Biochemist: This site on an HTH dtxR-type domain-containing protein from Thermoplasmata is mostly helical, with glutamates scattered among histidines and hydrophobic side chains. How does a nanobody cover such a surface without stranding charges away from water?

The target: MKKKTVEEYIEVIFSLQHGKEYAHTTDIAKEMNIKPSSVTEMLQKLDNDGFIEYHSYKGAKLTKRGEKIANELEMKHHTIEEFLIMLGVNEKNAKEDACEIEHHVSNETIEHLVHFIESFRKKDRRGQGIKEK

The starting nanobody: QVQLVESGGGLVQAGGSLRLSCAASGITLRTSDSGWYRQAPGKERELVAGIRSRNGRTYYADSVKGRFTISRDNAKNTVYLQMNSLKPEDTAVYYCAAKDLIGGFTLYWGQGTQVTVSS

The two are predicted to dock like this:
């Protein structure tokens, strides 16, 4: 099973769990635009691999291991999206490109991007503070 | 450094409306999950509404669903809570919260704004 496919399921489950304990199988299928039977098969594999807790009637809930991956993907996504926006990429393309790139980038690269973004923001906040005086 | 400043609270009659604002500085709300919590006297702080950065999805406590609307203005770096059909049980101090998704997932809180709903 491809790393990207596992990460896409984890991201969707994480997103659907906001405000809910479980991501329902039908909601996952709708979000990913695939058959519910294919989702069920994948959820069983992810459960066996320890990424989720799957309940055939309720759906999926991330384990601590799955949550760690989801949080890493969140950080990668937003770091890449913000960097692309800073380069002048429009919001739609930045979001779409970040969704793809996040699956193919090392934690080291993201750490350097975070430092770059924070350095740039620190300079921008200084300018804003001066204006307020 | 990071400041979340709530405004728009006050005294309102039951059935009325208020709009809360949370202006953020030192944190970028476009790359943050943000939301509103409230705490009534003698009760624990509870979620009211949240908005995700990644997909803009909103979520609400059951007690306010259909009456309250959260929104975010990235250009103004501000998150809002429109509160309609207010009830006395909505009386609480309302807090803005934001979690920076780039900067280590630190959760920040505002100082709070009082909302009082009289019968």
């Amino acid at each position: 099973m491809k790393k990207k496919t596992v990460e896409e399921y984890i991201e969707v489950i994480f997103s659907l769990q906001h405000g809910k304990e479980y991501a329902h199988t039908t909601d996952i299928a709708k979000e990913m635009n695939i058959k519910p039977s294919s989702v069920t098969e994948m959820l069983q594999k992810l459960d066996n691999d320890g990424f989720i807790e799957y309940h055939s009637y309720k759906g999926a809930k991330l384990t601590k291991r799955g949550e760690k991956i989801a949080n890493e993907l969140e950080m990668k996504h937003h770091t890449i999206e913000e960097f692309l926006i800073m380069l002048g990429v429009n919001e739609k393309n930045a979001k779409e490109d970040a969704c793809e790139i996040e699956h193919h980038v090392s934690n080291e690269t993201i750490e350097h991007l975070v430092h770059f973004i924070e350095s740039f923001r620190k300079k921008d906040r200084r300018g804003q503070g001066i204006k307020e005086k | 450094q990071v400041q979340l400043v709530e405004s728009g609270g006050g005294l309102v009659q039951a059935g009325g409306s208020l709009r809360l604002s949370c202006a953020a500085s030192g944190i970028t709300l476009r790359t943050s999950d943000s939301g509103w919590y409230r705490q009534a006297p003698g009760k624990e702080r509870e979620l009211v509404a949240g908005i995700r950065s990644r997909n803009g999805r909103t979520y609400y406590a059951d007690s306010v669903k259909g009456r309250f609307t959260i929104s975010r203005d990235n250009a103004k770096n501000t998150v809002y809570l429109q509160m309609n059909s207010l009830k006395p049980e909505d009386t609480a101090v309302y807090y803005c919260a934001a979690k920076d998704l780039i900067g280590g997932f630190t959760l920040y809180w505002g100082q709070g704004t009082q909302v009082t709903v009289s019968s």

Structural biologist: We can compare mutants with the template, the best design so far, numbering sequentially along each chain rather than by an antibody scheme. All the structures and changes in binding are predictions, not measurements.

Biochemist: What does Phe105 to Gln do in the nanobody's CDR3?

Structural biologist: It ranks about the same, so the template stays. The ring rests against the target's Asn71 and Met75, which glutamine only grazes, and binder Ser53 loses its hydrogen bond to target His78. That aromatic packing seems dispensable.

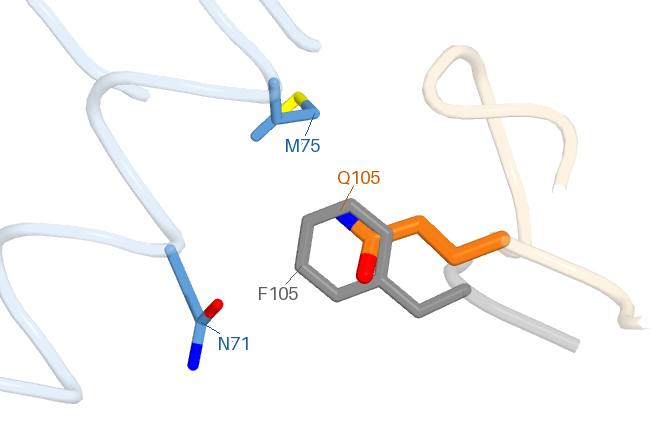
Phe105 to Gln near Asn71 and Met75, with the old side chain gray, the new one orange and target residues blue. In every panel, a dashed line is a polar contact in that particular model; only those that persist from model to model count as bonds in the text.

Biochemist: And Thr31 to Ser, in CDR1?

Structural biologist: This mutant ranks better and becomes the template. Threonine packs against the target's His78 and Glu82, while serine just brushes His78 and Arg121. Less contact doesn't explain a gain, though the methyl group may crowd this spot.

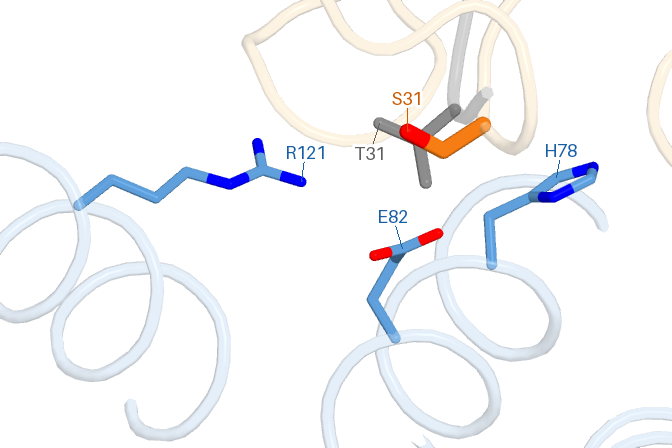
Thr31 to Ser beside target His78, Glu82 and Arg121.

Biochemist: What about combining Asp33 to Lys, Arg57 to Asn and Leu101 to Met?

Structural biologist: The mutant is far less likely to bind, by the model, and has no reliable pose. In the template, Asp33 sits near the like charge of target Glu74, Arg57 contacts target Ser15 and Leu16 and pairs with Glu31, and Leu101 touches target His78. Lysine looks sensible near a glutamate, but the three effects can't be separated.

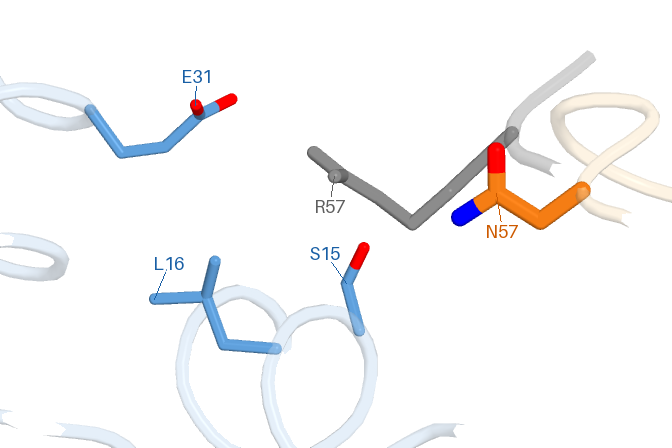
Arg57 to Asn with target Ser15, Leu16 and Glu31.

Biochemist: How does Ile102 to Leu fare in CDR3?

Structural biologist: It is inferior by the score. Both isomers pack against the target's His78, Thr79 and Glu82, but only isoleucine reaches Val114. Binder Asn55 also loses its hydrogen bond to target Ser15. Moving the branch point probably loosens the fit.

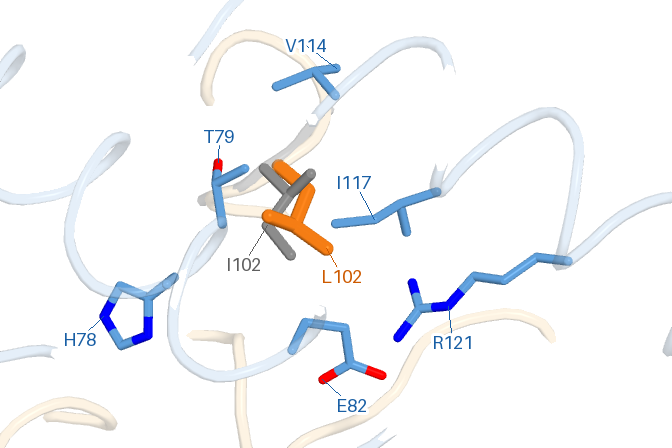
Ile102 to Leu among target His78, Thr79, Glu82 and Val114.

Biochemist: Next, Arg30 to Ile in CDR1?

Structural biologist: That ranks far worse, and the nanobody can't be placed with confidence. Arginine forms salt bridges with the target's Glu82 and Glu91 while lying against Ile85. Isoleucine could offer hydrophobic contact, but nothing for the carboxylates.

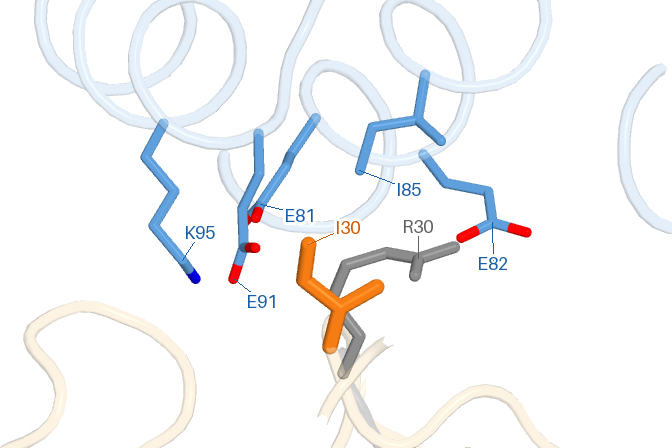
Arg30 to Ile near target Glu82, Ile85 and Glu91.

Biochemist: And Arg30 to Phe?

Structural biologist: By the model, it is less likely to bind. The ring settles against the target's Glu91 and Lys95, without the salt bridges. Binder Ser53 and Tyr59 also let go of target His78 and Gly19, respectively. Packing apparently can't replace the charge.

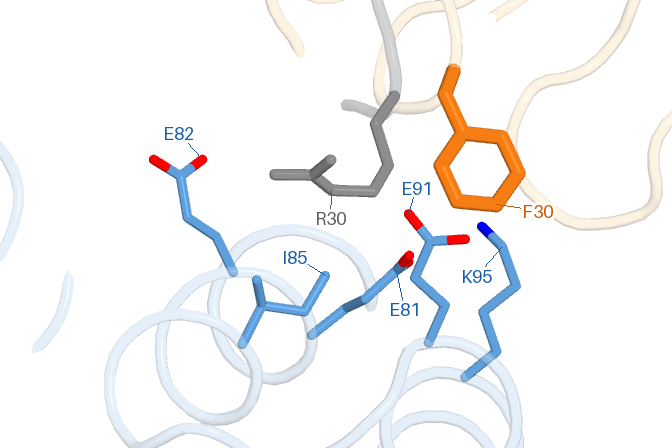
Arg30 to Phe near target Glu82, Glu91 and Lys95.

Biochemist: What happens with Ser31 to Gly?

Structural biologist: It ranks worse. Serine lightly touches the target's His78 and Arg121, and glycine keeps only a faint contact with His78. So small a difference explains little, although glycine may make the loop too flexible.

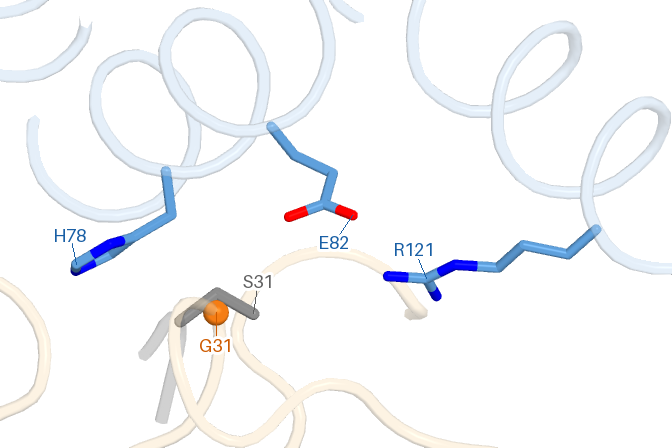
Ser31 to Gly beside target His78 and Arg121.

Biochemist: Take Arg30 to Tyr together with Arg54 to Ile and Tyr59 to Val, those two in CDR2.

Structural biologist: By the score this is far inferior, and no dependable pose emerges. Along with Arg30's salt bridges, it gives up those from Arg54 to the target's Glu11, Glu74 and Glu102, and removes the Tyr59 ring from target His18 and Gly19. Lost charge pairing is a plausible cause, but no single substitution can be blamed.

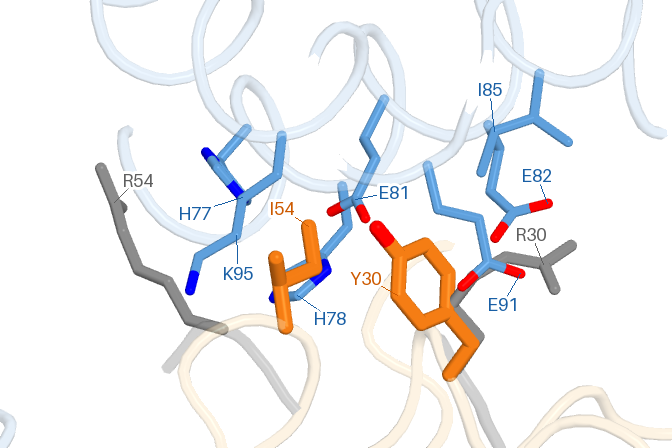
Arg54 to Ile and Arg30 to Tyr, overlaid on the template's pose, near target His77, Glu82 and Glu91.

Biochemist: And Ser31 to His with Tyr59 to Trp and Leu101 to Asp?

Structural biologist: That mutant ranks far worse, its position on the target uncertain. Histidine and tryptophan add bulk where the template meets target His78 and His18, and aspartate replaces a hydrophobic contact with His78 by a negative charge on an acidic face. Any of these could be responsible.

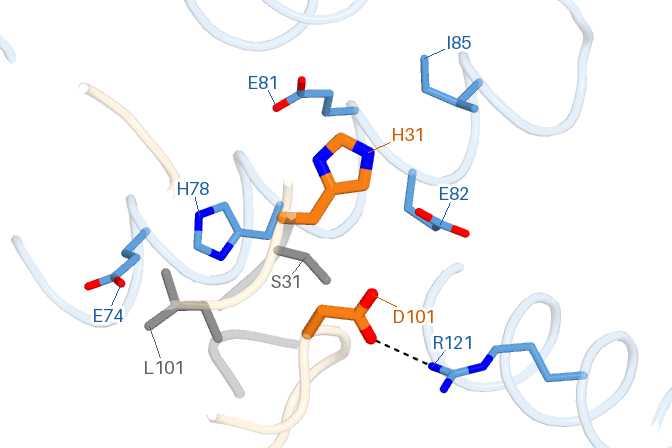
Ser31 to His and Leu101 to Asp around target Glu74, His78 and Glu82.

Biochemist: What about Leu101 to Trp, Ile102 to Leu and Phe105 to Gln together?

Structural biologist: The combination is superior by the score and becomes the template. Leu101 touches only the target's His78, whereas tryptophan spreads across Phe14, Asn71, Glu74 and His78. Leu102 again misses target Val114, and Gln105 merely skims Asn71. Neither of those two helps alone, which points to the tryptophan without yet isolating it.

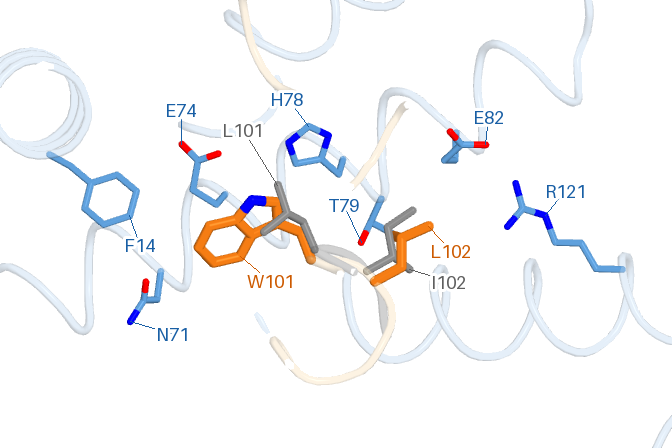
Ile102 to Leu and Leu101 to Trp against target Phe14, Asn71, Glu74, His78 and Thr79.

Biochemist: How does Arg54 to Lys compare?

Structural biologist: It is less likely to bind, by the model. Lysine keeps the salt bridges to the target's Glu11 and Glu102, and a backbone hydrogen bond to Lys95 appears, but the bridge to Glu74 and the hydrogen bond to Leu73's backbone are gone. Arginine's broad guanidinium group can probably serve more partners than a single amine.

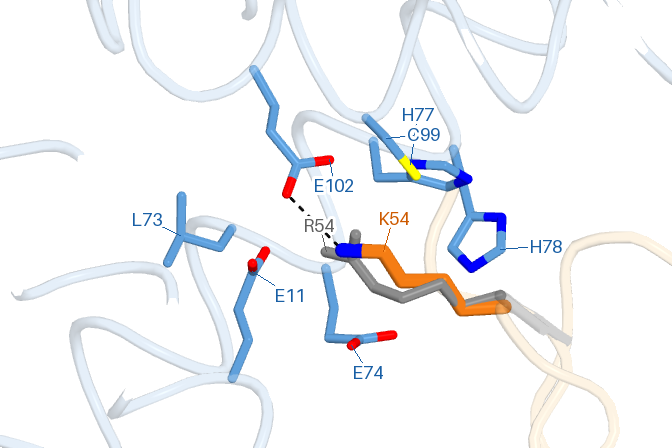
Arg54 to Lys among target Glu11, Leu73, Glu74 and Glu102.

Biochemist: And Arg54 to Tyr?

Structural biologist: This one ranks far worse. Tyrosine lies against the target's His77 and Cys99, with a backbone hydrogen bond to Lys95, but the glutamates lose their salt bridges. Set beside lysine, that suggests charge matters most here, and its geometry next.

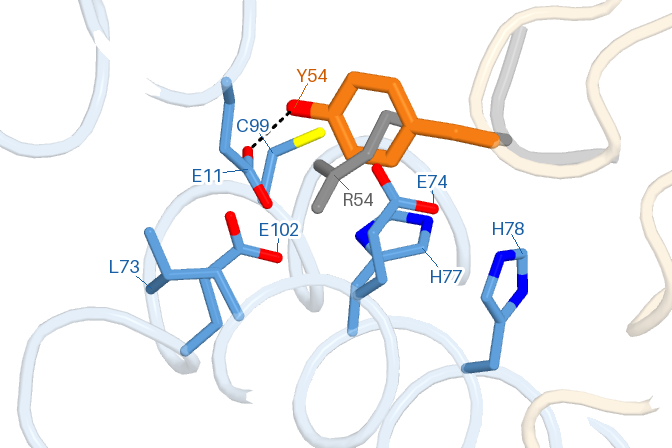
Arg54 to Tyr with target Glu11, Glu74, His77, Cys99 and Glu102.

Biochemist: What does Trp101 to Leu do?

Structural biologist: The score makes it far inferior. Leucine retains target His78 but loses Phe14, Asn71 and Glu74. Binder Ser31 and Leu102 shed contacts too, and a new hydrogen bond from binder Gln105 to Asn71's backbone doesn't compensate. This isolates the tryptophan's contribution, which probably comes from its broad ring.

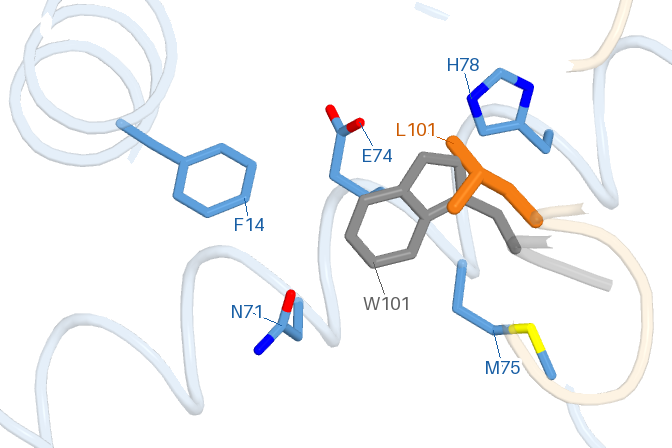
Trp101 to Leu facing target Phe14, Asn71, Glu74 and His78.

Biochemist: And Arg52 to Leu, in CDR2?

Structural biologist: By the model it is more likely to bind, so it becomes the template. Arginine packs against the target's Phe14 and His18, hydrogen-bonds to Ser15 and pairs with Glu74. Leucine simply nestles against Ser15 and His18. The contacts don't account for the gain, but perhaps burying this arginine costs more than its salt bridge returns.

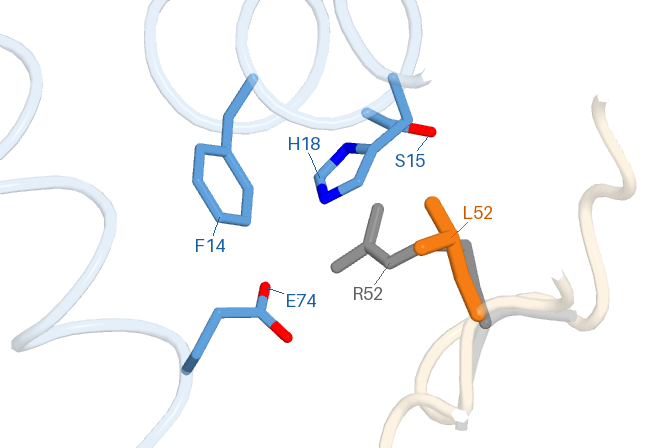
Arg52 to Leu beside target Phe14, Ser15, His18 and Glu74.

Biochemist: What about Arg30 to Tyr alone?

Structural biologist: It ranks far worse. Tyrosine lies against the target's Glu91 and Lys95, giving up the salt bridges to Glu82 and Glu91. New hydrogen bonds form to target Lys95 and Glu81, but binder Ser31 and Ser53 lose hold of target His78, and binder Arg54 loses a hydrogen bond to His77. As with isoleucine and phenylalanine, the missing charge is the likely cause.

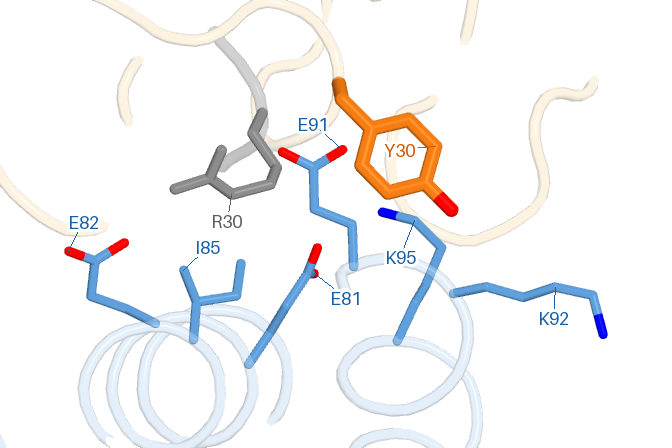
Arg30 to Tyr near target Glu81, Glu82, Glu91 and Lys95.

Biochemist: Which design comes out best overall?

Structural biologist: The one carrying Thr31 to Ser, Arg52 to Leu, Leu101 to Trp, Ile102 to Leu and Phe105 to Gln. It ranks far better than the start, and its interface is predicted with confidence.

Its sequence: QVQLVESGGGLVQAGGSLRLSCAASGITLRSSDSGWYRQAPGKERELVAGILSRNGRTYYADSVKGRFTISRDNAKNTVYLQMNSLKPEDTAVYYCAAKDWLGGQTLYWGQGTQVTVSS

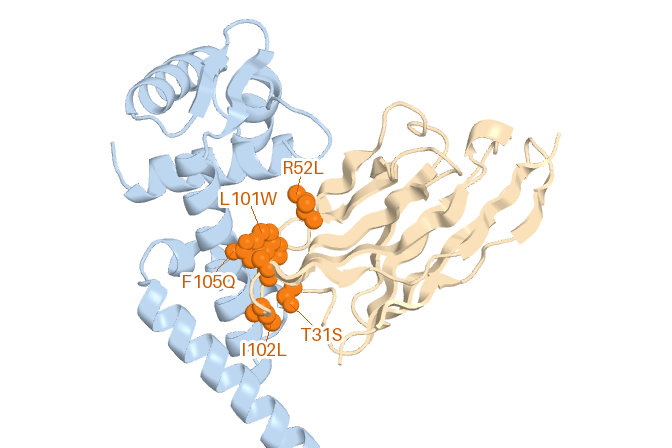
The whole final complex, with the target pale blue, the binder pale orange and side chains that differ from the start as orange spheres.

Biochemist: So what does this target want from a binder?

Structural biologist: The predictions favor arginine at binder position 30, pairing with target Glu82 and Glu91, and at 54, among target Glu11, Glu74 and Glu102. They favor tryptophan at 101, covering target Phe14, Asn71, Glu74 and His78. Position 31 does better with serine than threonine or glycine, and 52 with leucine than arginine, so not every salt bridge is worth keeping.

At 102, an aliphatic side chain sits against target His78 and Thr79. Leucine is carried forward, though isoleucine wins the direct comparison. Position 105 accepts phenylalanine or glutamine, while 33, 57 and 59 change only in groups and remain open questions. The predictions argue against uncharged replacements at 30 or 54, against lysine as a stand-in at 54, and against shrinking the tryptophan at 101 to leucine.